The binder covered a mostly helical surface of an HTH merR-type domain-containing protein from Bacillales. This surface offered a tyrosine, an isoleucine and a leucine for nonpolar packing, along with arginines and other polar side chains.

Target sequence: MQRFKIDDVAKETGLTKRTIRYYEEIGLIKPPERSEKGTRLYTKEDVEQLKKVIAAREVLGFSLQELHHFLTLKKAIESHHFEYRNAVDQDEKKQELQNIASILRKQIDMLEQKMKKMLELKNELEQLEQRVQTILQEEERRG

Starting sequence of the 68-residue minibinder: DNEEFQSMLFALIEEMDEVADELEAEGGDADEYDELFDELVSILAKGSYDDEDKEEAERIIREFIELL

The predicted pose of the binder on its target:
Amino acid sequence: MQRFKIDDVAKETGLTKRTIRYYEEIGLIKPPERSEKGTRLYTKEDVEQLKKVIAAREVLGFSLQELHHFLTLKKAIESHHFEYRNAVDQDEKKQELQNIASILRKQIDMLEQKMKKMLELKNELEQLEQRVQTILQEEERRG
Amino acid sequence: DNEEFQSMLFALIEEMDEVADELEAEGGDADEYDELFDELVSILAKGSYDDEDKEEAERIIREFIELL
């Protein structure tokens, strides 16, 4: 089982050590194990989670606040799922499912907002491409 | 109001992170910024904020501005 120090994680992810500590503190990754001297020891799974955070920010355009909110909602779903599995009363089970559905709708709404912005840009580029193609057809007809 | 304060903390922390990155890239010492950074991150991590948290954040912001 391989452990990595923060310097190694920073090299692997391209993040500064300060940023890695920040992500840990706000819950984007779980707290790493500590050596007897207090040194943070990261697992391969921790590094992969950091890479997912980086991808969500750079590729999908999530702010850290949006990502923090999204992950907080995920944790709330996990909590309600645990309560659902352990509930004996059918009214409690129904309430836990309703809570989960409400939280999932919030997560879906967040994703739909990102998709809407991407679709708007795509449509703008398609309109520009069509105008350029029209100009090219006119130039060929003249020529 | 709690979400508005949290949003402000995220924005400020990102700004402080960029300043500290620039200082380190120039070979400078970012220790004072890192200390204020860590303090503000600790407040953010609480998730809910009382008046004392808001006063402490204001103090941190003033100290950060003085370092600029």
């Amino acid at each position: 089982m391989q452990r990595f120090k923060i310097d190694d994680v920073a090299k692997e992810t391209g993040l500064t050590k300060r940023t890695i500590r920040y992500y840990e503190e706000i819950g984007l990754i779980k707290p790493p194990e500590r050596s007897e001297k207090g040194t943070r020891l990261y697992t391969k799974e921790d590094v992969e989670q950091l890479k997912k955070v980086i991808a969500a920010r750079e590729v999908l355009g999530f702010s850290l606040q949006e990502l923090h909110h999204f992950l907080t909602l995920k944790k709330a779903i996990e909590s309600h799922h645990f309560e659902y599995r352990n509930a004996v009363d059918q009214d409690e089970k129904k309430q836990e499912l309703q809570n989960i559905a409400s939280i999932l709708r919030k997560q879906i709404d967040m994703l739909e907002q990102k998709m809407k912005k991407m679709l708007e840009l795509k449509n703008e580029l398609e309109q520009l491409e069509q105008r350029v193609q029209t100009i090219l057809q006119e130039e060929e007809r003249r020529g | 109001d709690n979400e508005e304060f949290q949003s402000m903390l995220f924005a400020l922390i990102e700004e402080m992170d960029e300043v500290a990155d620039e200082l380190e890239a120039e070979g400078g010492d970012a220790d004072e910024y890192d200390e204020l950074f860590d303090e503000l991150v600790s407040i953010l991590a609480k998730g809910s904020y009382d008046d004392e948290d808001k006063e402490e954040a204001e103090r941190i912001i003033r100290e950060f501005i003085e370092l600029l």

Two binder helices formed the starting interface. On the first, Phe10 lay against target Leu64, Gln65 and His68, and Glu14 paired with target Arg57. On the second, Phe37, Val41, Leu44 and Ala45 together covered target Tyr22, Glu25 and Ile26. Binder Asp17, Asp21, Glu24 and Asp34 formed salt bridges with target Arg18.

All structures and outcomes here were computed by prediction, and none was measured in an experiment. Each set of binder mutations was made on, and compared with, the working design: the best so far, initially the starting sequence.

## Design 1

Phe10→Met, Glu14→Arg and Asp17→His together reduced predicted binding. The variant could not be placed reliably, so its contacts were unknown. The mutations removed acidic partners of target Arg57 and Arg18, and the new arginine may have repelled the former, but the loss of the phenyl ring could also have mattered.

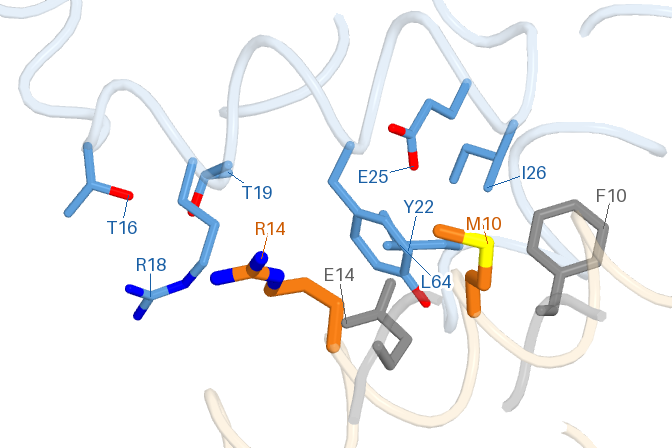
Phe10→Met and Glu14→Arg near target Tyr22, Ile26 and Leu64, with old side chains gray, new ones orange and target residues blue. Here and below, any dashes link polar atoms that lie close in one sampled model; the description keeps to bonds found in a majority of the models.

## Design 2

With Phe10→Val and Leu44→Met, the binder ranked worse. The original residues had packed around target Leu64 and Ile26, respectively, and no dependable pose emerged for their replacements. Valine may have been too short to cover the same surface as the ring.

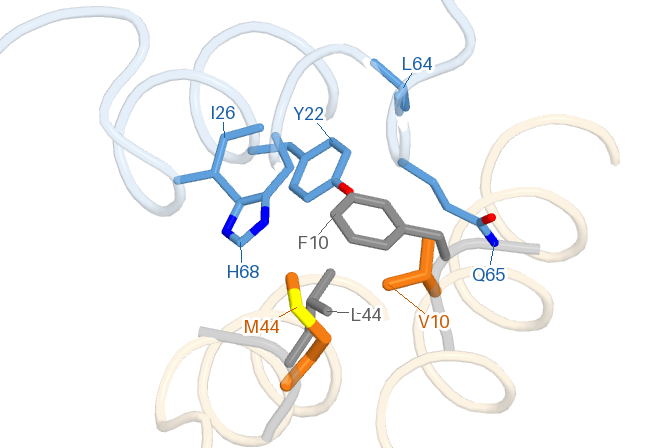
Phe10→Val and Leu44→Met with target Ile26, Leu64, Gln65 and His68.

## Design 3

Glu3→Arg, Ala20→Leu and Ala45→Ile left predicted binding essentially unchanged and were not kept. Position 3 lost a marginal contact with target Gln65, and Leu20 met target Arg18 as alanine had. Position 45 shifted from target Glu25 to Ile26 while binder Leu44 lost that same contact, suggesting that packing was merely redistributed.

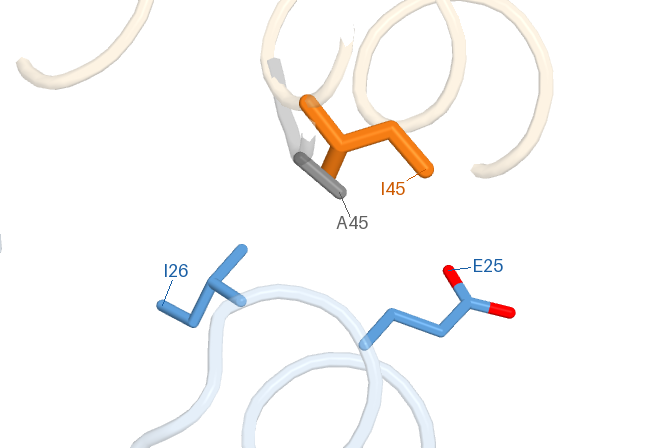
Ala45→Ile with target Glu25 and Ile26.

## Design 4

Asp17→Leu, Ala20→Val and Asp38→Gln improved predicted binding, and this became the working design. Leu17 packed against target Arg18, giving up the aspartate's polar bonds to that residue and to target Thr19. Val20 maintained packing on target Arg18, and Gln38 lost the salt bridge to target Arg21. Binder Asp21 gained a hydrogen bond and packing with target Thr16, in a loop.

With other acids still around it, the arginine may have been better served by nonpolar cover for its hydrocarbon stem, although no mutation was tested alone.

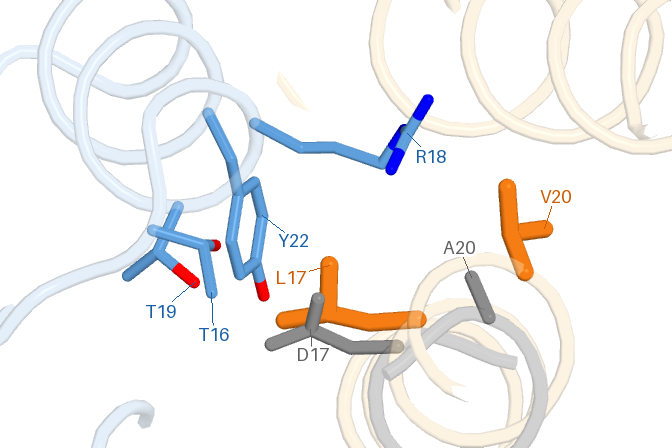
Asp17→Leu and Ala20→Val with target Thr16, Arg18, Thr19 and Tyr22.

## Design 5

Ser7→His, Phe10→Thr and Leu44→Val were predicted to weaken binding greatly. In the working design, Ser7 hydrogen-bonded to target Gln65, and both Phe10 and Leu44 touched target Ile26. The new placement was uncertain, but shrinking both nonpolar residues plausibly left that patch poorly covered.

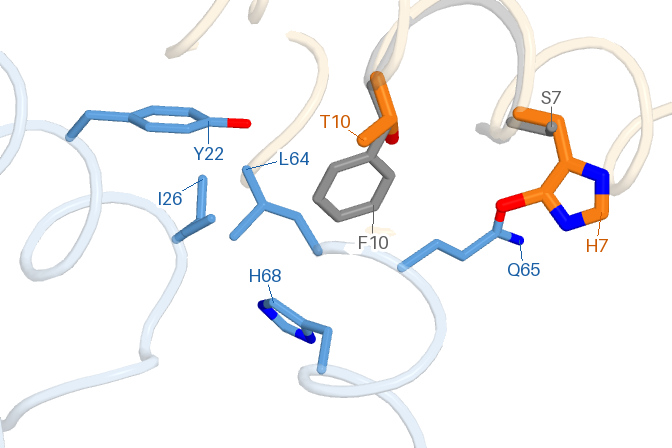
Phe10→Thr and Ser7→His with target Ile26, Leu64, Gln65 and His68.

## Design 6

After Gln6→Tyr and Ser7→Lys, computed binding went down sharply. Gln6 had only grazed target Gln65 and His68, whereas Ser7 had hydrogen-bonded to the former. Larger side chains may have crowded this end of the first helix, though there was no trustworthy pose to confirm it.

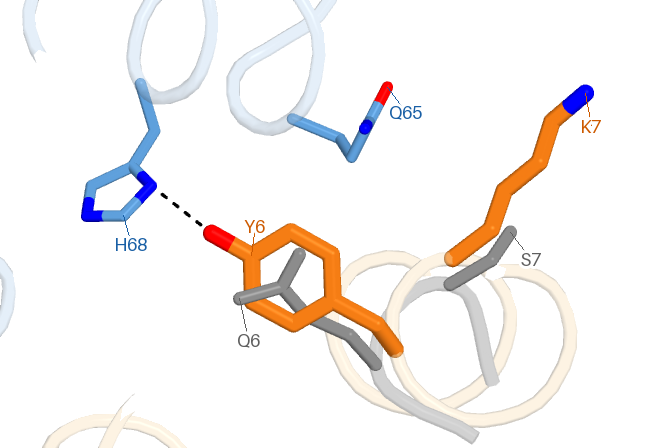
Gln6→Tyr and Ser7→Lys with target Gln65 and His68.

## Design 7

The combination of Phe10→Ile, Asp34→Glu and Phe37→Val ranked far worse and gave no reliable binding geometry. It removed one aromatic ring from the patch around target Leu64 and another from target Arg18 and Tyr22. Lost packing was a likely cause, but lengthening the acid at position 34 could also have disturbed its salt bridge to target Arg18.

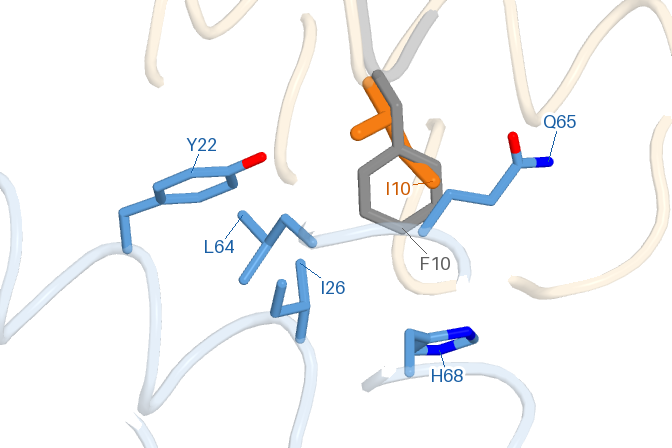
Phe10→Ile, overlaid on the earlier design's pose, with target Ile26, Leu64, Gln65 and His68.

## Design 8

Ser7→Asn and Leu17→Ile were predicted to diminish binding. Asn7 rested against target Gln65 without the serine's hydrogen bond, and Ile17 packed on target Tyr22 instead of Arg18. Binder Leu44 also reached that tyrosine, but the added packing apparently did not offset the losses.

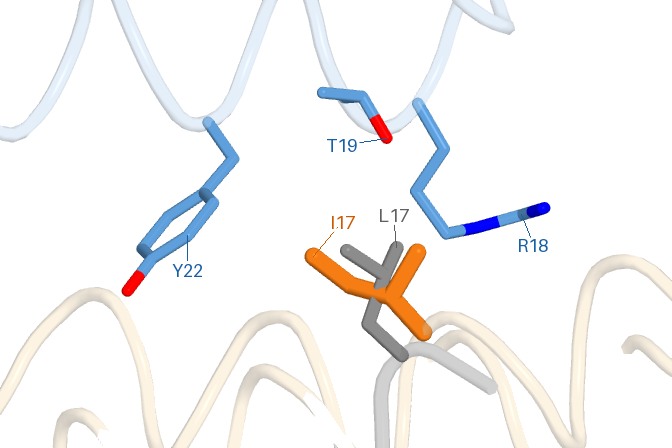
Leu17→Ile with target Arg18, Thr19 and Tyr22.

## Design 9

Asp21→Asn, Glu24→Tyr and Leu44→Glu greatly reduced predicted binding. They removed acids that had paired with target Arg18 and put a charge where leucine had met target Ile26. Either change could have been costly, and the modelled complex was too uncertain to distinguish them.

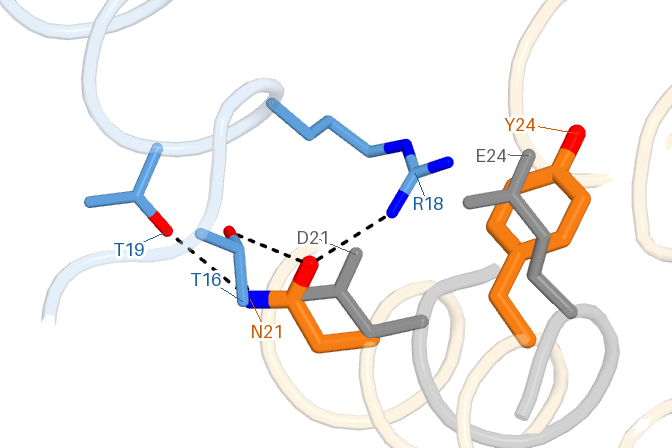
Asp21→Asn and Glu24→Tyr with target Thr16, Arg18 and Thr19.

## Design 10

Ile13→Thr and Ala30→Val were predicted to boost binding greatly, and both were carried forward. Thr13 preserved the packing on target Tyr22 and added a hydrogen bond to it. Binder Leu17 now packed on that tyrosine too, and Glu14 gained a backbone hydrogen bond with it.

Threonine offers both a methyl group and a hydroxyl, which suits a partner that is part nonpolar ring and part polar tip. This made it the likelier contributor, since Val30, in a loop, only brushed target Arg18, but the mutations were not separated.

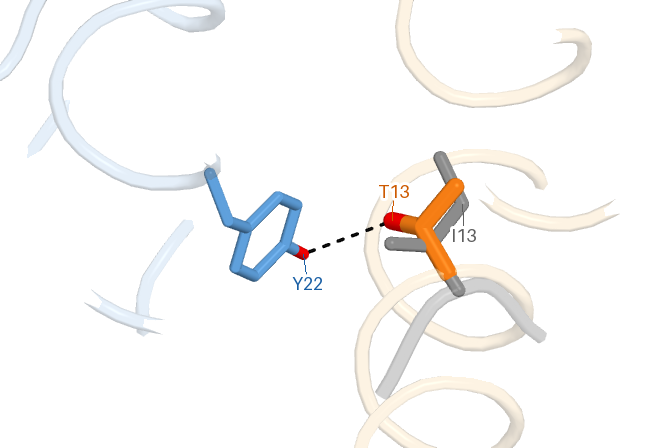
Ile13→Thr with target Tyr22.

## Design 11

With Glu14→Lys and Asp21→Pro, computed binding fell steeply, and the binder had no well-defined placement. Lysine reversed the charge that had paired with target Arg57. Proline removed the side chain that had engaged target Thr16 and Arg18 and, lacking a backbone amide hydrogen, may also have distorted the first helix.

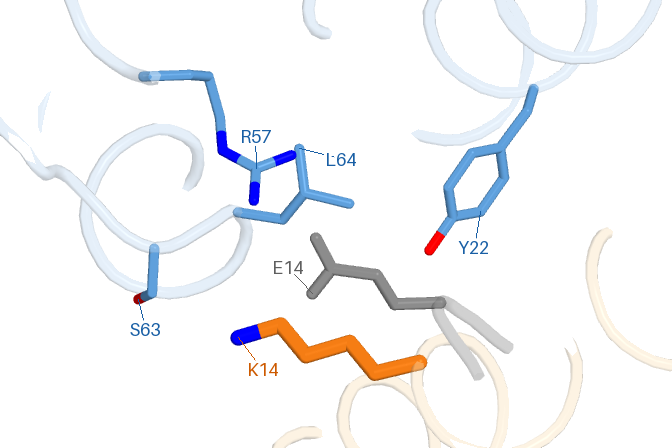
Glu14→Lys, overlaid on the earlier design's pose, with target Tyr22, Arg57, Ser63 and Leu64.

## Design 12

The variant carrying Leu12→Gln and Asp50→Thr ranked better and became the working design. Neither position 12, in the first helix, nor position 50, in a loop, touched the target consistently before or after. The contacts therefore did not explain the gain.

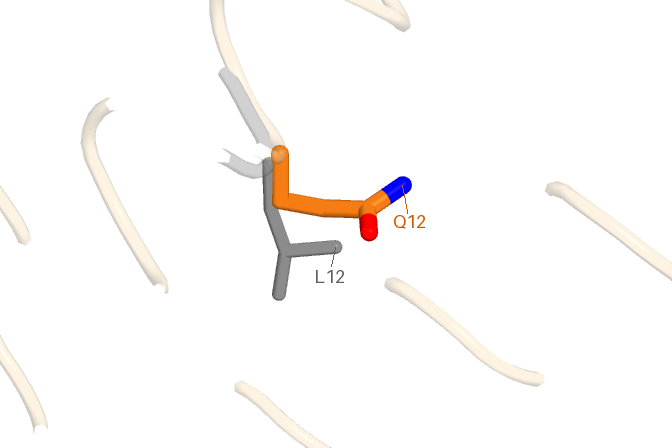
Leu12→Gln, with no target residue close enough to be drawn.

## Design 13

Val20→Thr and Gln38→Asp made no appreciable difference to predicted binding and were not adopted. Threonine, similar in shape to valine, still packed on target Arg18. Binder Asp38 and Asp34 both gained salt bridges to target Arg21, which suggested that pairing with this arginine added little.

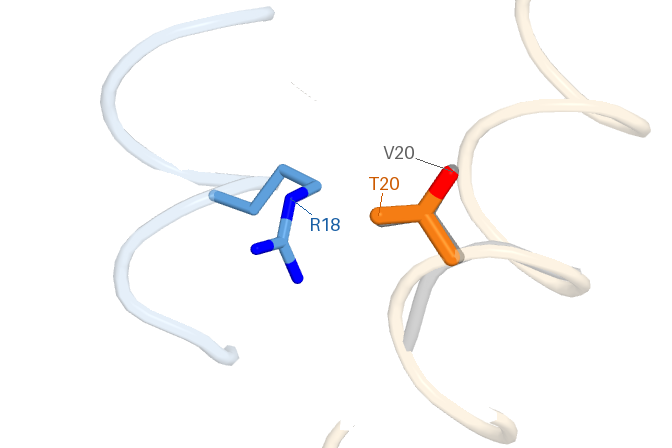
Val20→Thr with target Arg18.

## Design 14

Glu3→Lys, Phe10→Leu and Asp21→Ala were predicted to weaken binding severely. Leu10 retained the ring's packing partners and added a backbone hydrogen bond with target Tyr22. However, Ala21 no longer engaged target Thr16 or Arg18, positions 3 and 7 lost their hydrogen bonds with target Gln65, and Ala45 left target Glu25. The damage may thus have arisen largely away from position 10.

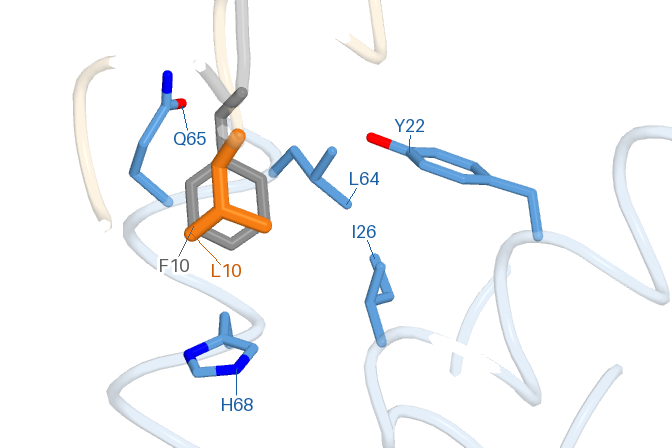
Phe10→Leu with target Tyr22, Ile26, Leu64, Gln65 and His68.

## Design 15

Phe10→Gln and Ser42→Arg reduced predicted binding. Gln10 kept only target Leu64 of the ring's partners, while position 42 stayed at the fringe of target Glu25. Binder Thr13 lost its hydrogen bond to target Tyr22, and Glu14 moved its packing from target Leu64 to that tyrosine. A polar amide appeared to be a poor substitute for the broad nonpolar ring.

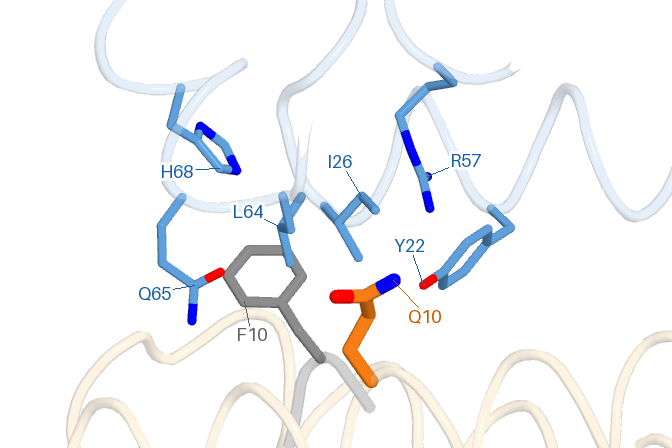
Phe10→Gln with target Tyr22, Ile26, Leu64, Gln65 and His68.

## Design 16

With Glu24→Ile and Ser42→Ala, the binder ranked far worse. Ile24 scarcely reached target Arg18, where glutamate had formed a salt bridge, while position 42 kept the same faint contact with target Glu25. The lost charge pair was the more plausible cause, although it was not isolated.

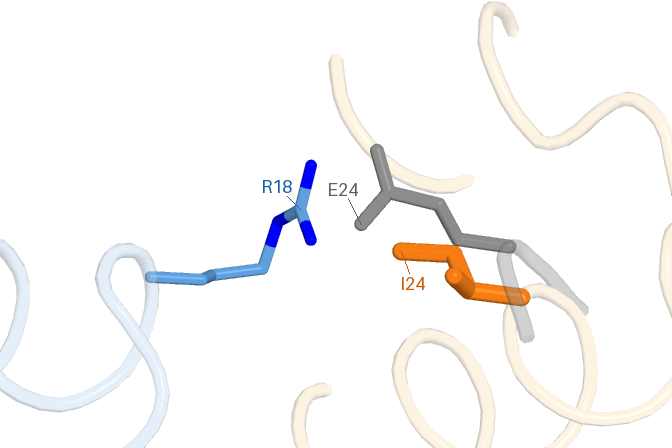
Glu24→Ile with target Arg18.

## Design 17

After Ala11→Glu, Glu15→Arg and Asp21→Asn, computed binding stayed about level, and the working design was retained. Positions 11 and 15 had no lasting target contact in either form. Asn21 gave up the salt bridge but hydrogen-bonded to target Thr16, Arg18 and Thr19, which may have compensated. This tolerance suggested that the same mutation was not the main problem in design 9.

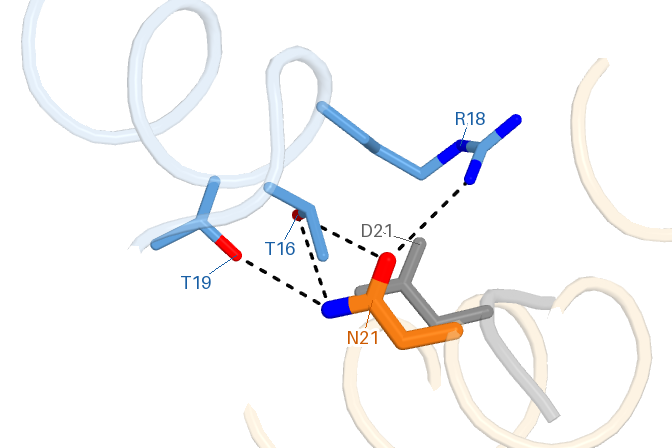
Asp21→Asn with target Thr16, Arg18 and Thr19.

## Design 18

Met8→Phe and Val20→Ile left predicted binding roughly unchanged and were not carried forward. Position 8 remained without a consistent target contact, and Ile20 packed on target Arg18 as valine had. Binder Asp21 lost its contacts with target Thr16, so these appeared dispensable in this setting.

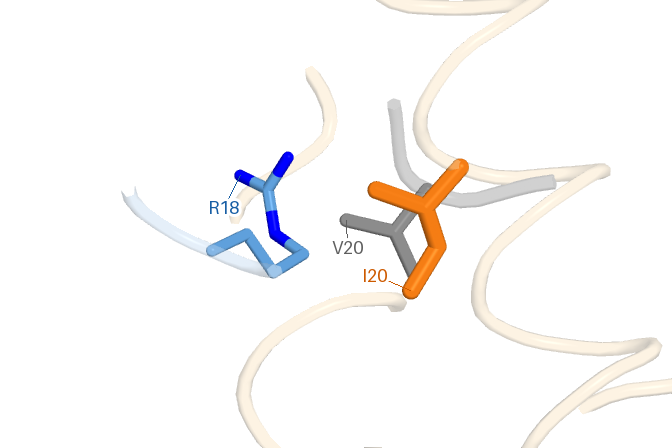
Val20→Ile with target Arg18.

## The final design

Design 12 was the best overall. It ranked far better than the start, with a confidently predicted interface, and carried Leu12→Gln, Ile13→Thr, Asp17→Leu, Ala20→Val, Ala30→Val, Asp38→Gln and Asp50→Thr.

Final sequence: DNEEFQSMLFAQTEEMLEVVDELEAEGGDVDEYDELFQELVSILAKGSYTDEDKEEAERIIREFIELL

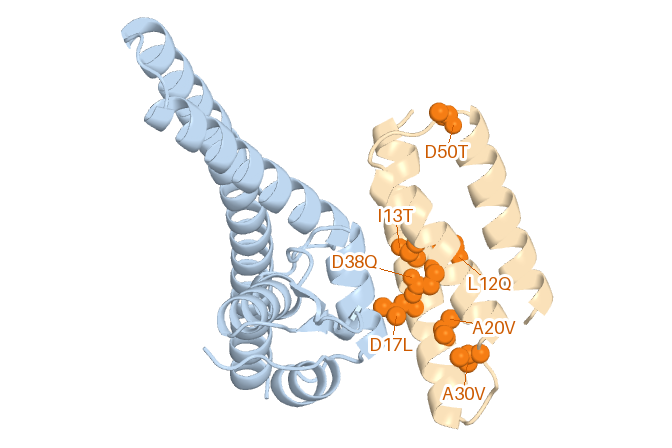
The whole final complex, with the target pale blue, the binder pale orange and side chains that differ from the start as orange spheres.

Because mutations always came in groups, the preferences of individual positions remained inferences. Around target Arg18, the predictions favored a mixture of charge and nonpolar cover: binder Glu24 and Asp34 for salt bridges, Leu17 and Phe37 for packing, and aspartate or asparagine at position 21. Position 20 accepted valine, threonine or isoleucine. At target Tyr22, they favored Thr13, which both packed and hydrogen-bonded, alongside binder Leu17, Phe37 and Val41. Elsewhere, they favored Phe10 spanning target Ile26, Leu64, Gln65 and His68, Leu44 against target Ile26, acidic Glu14 opposite target Arg57, and small, polar Ser7 beside target Gln65.

The changes to avoid were those that accompanied reduced predicted binding: smaller or polar replacements for Phe10, larger residues at position 7, a positive charge at 14, proline or alanine at 21, loss of the acid at 24, and replacement of Phe37 or Leu44.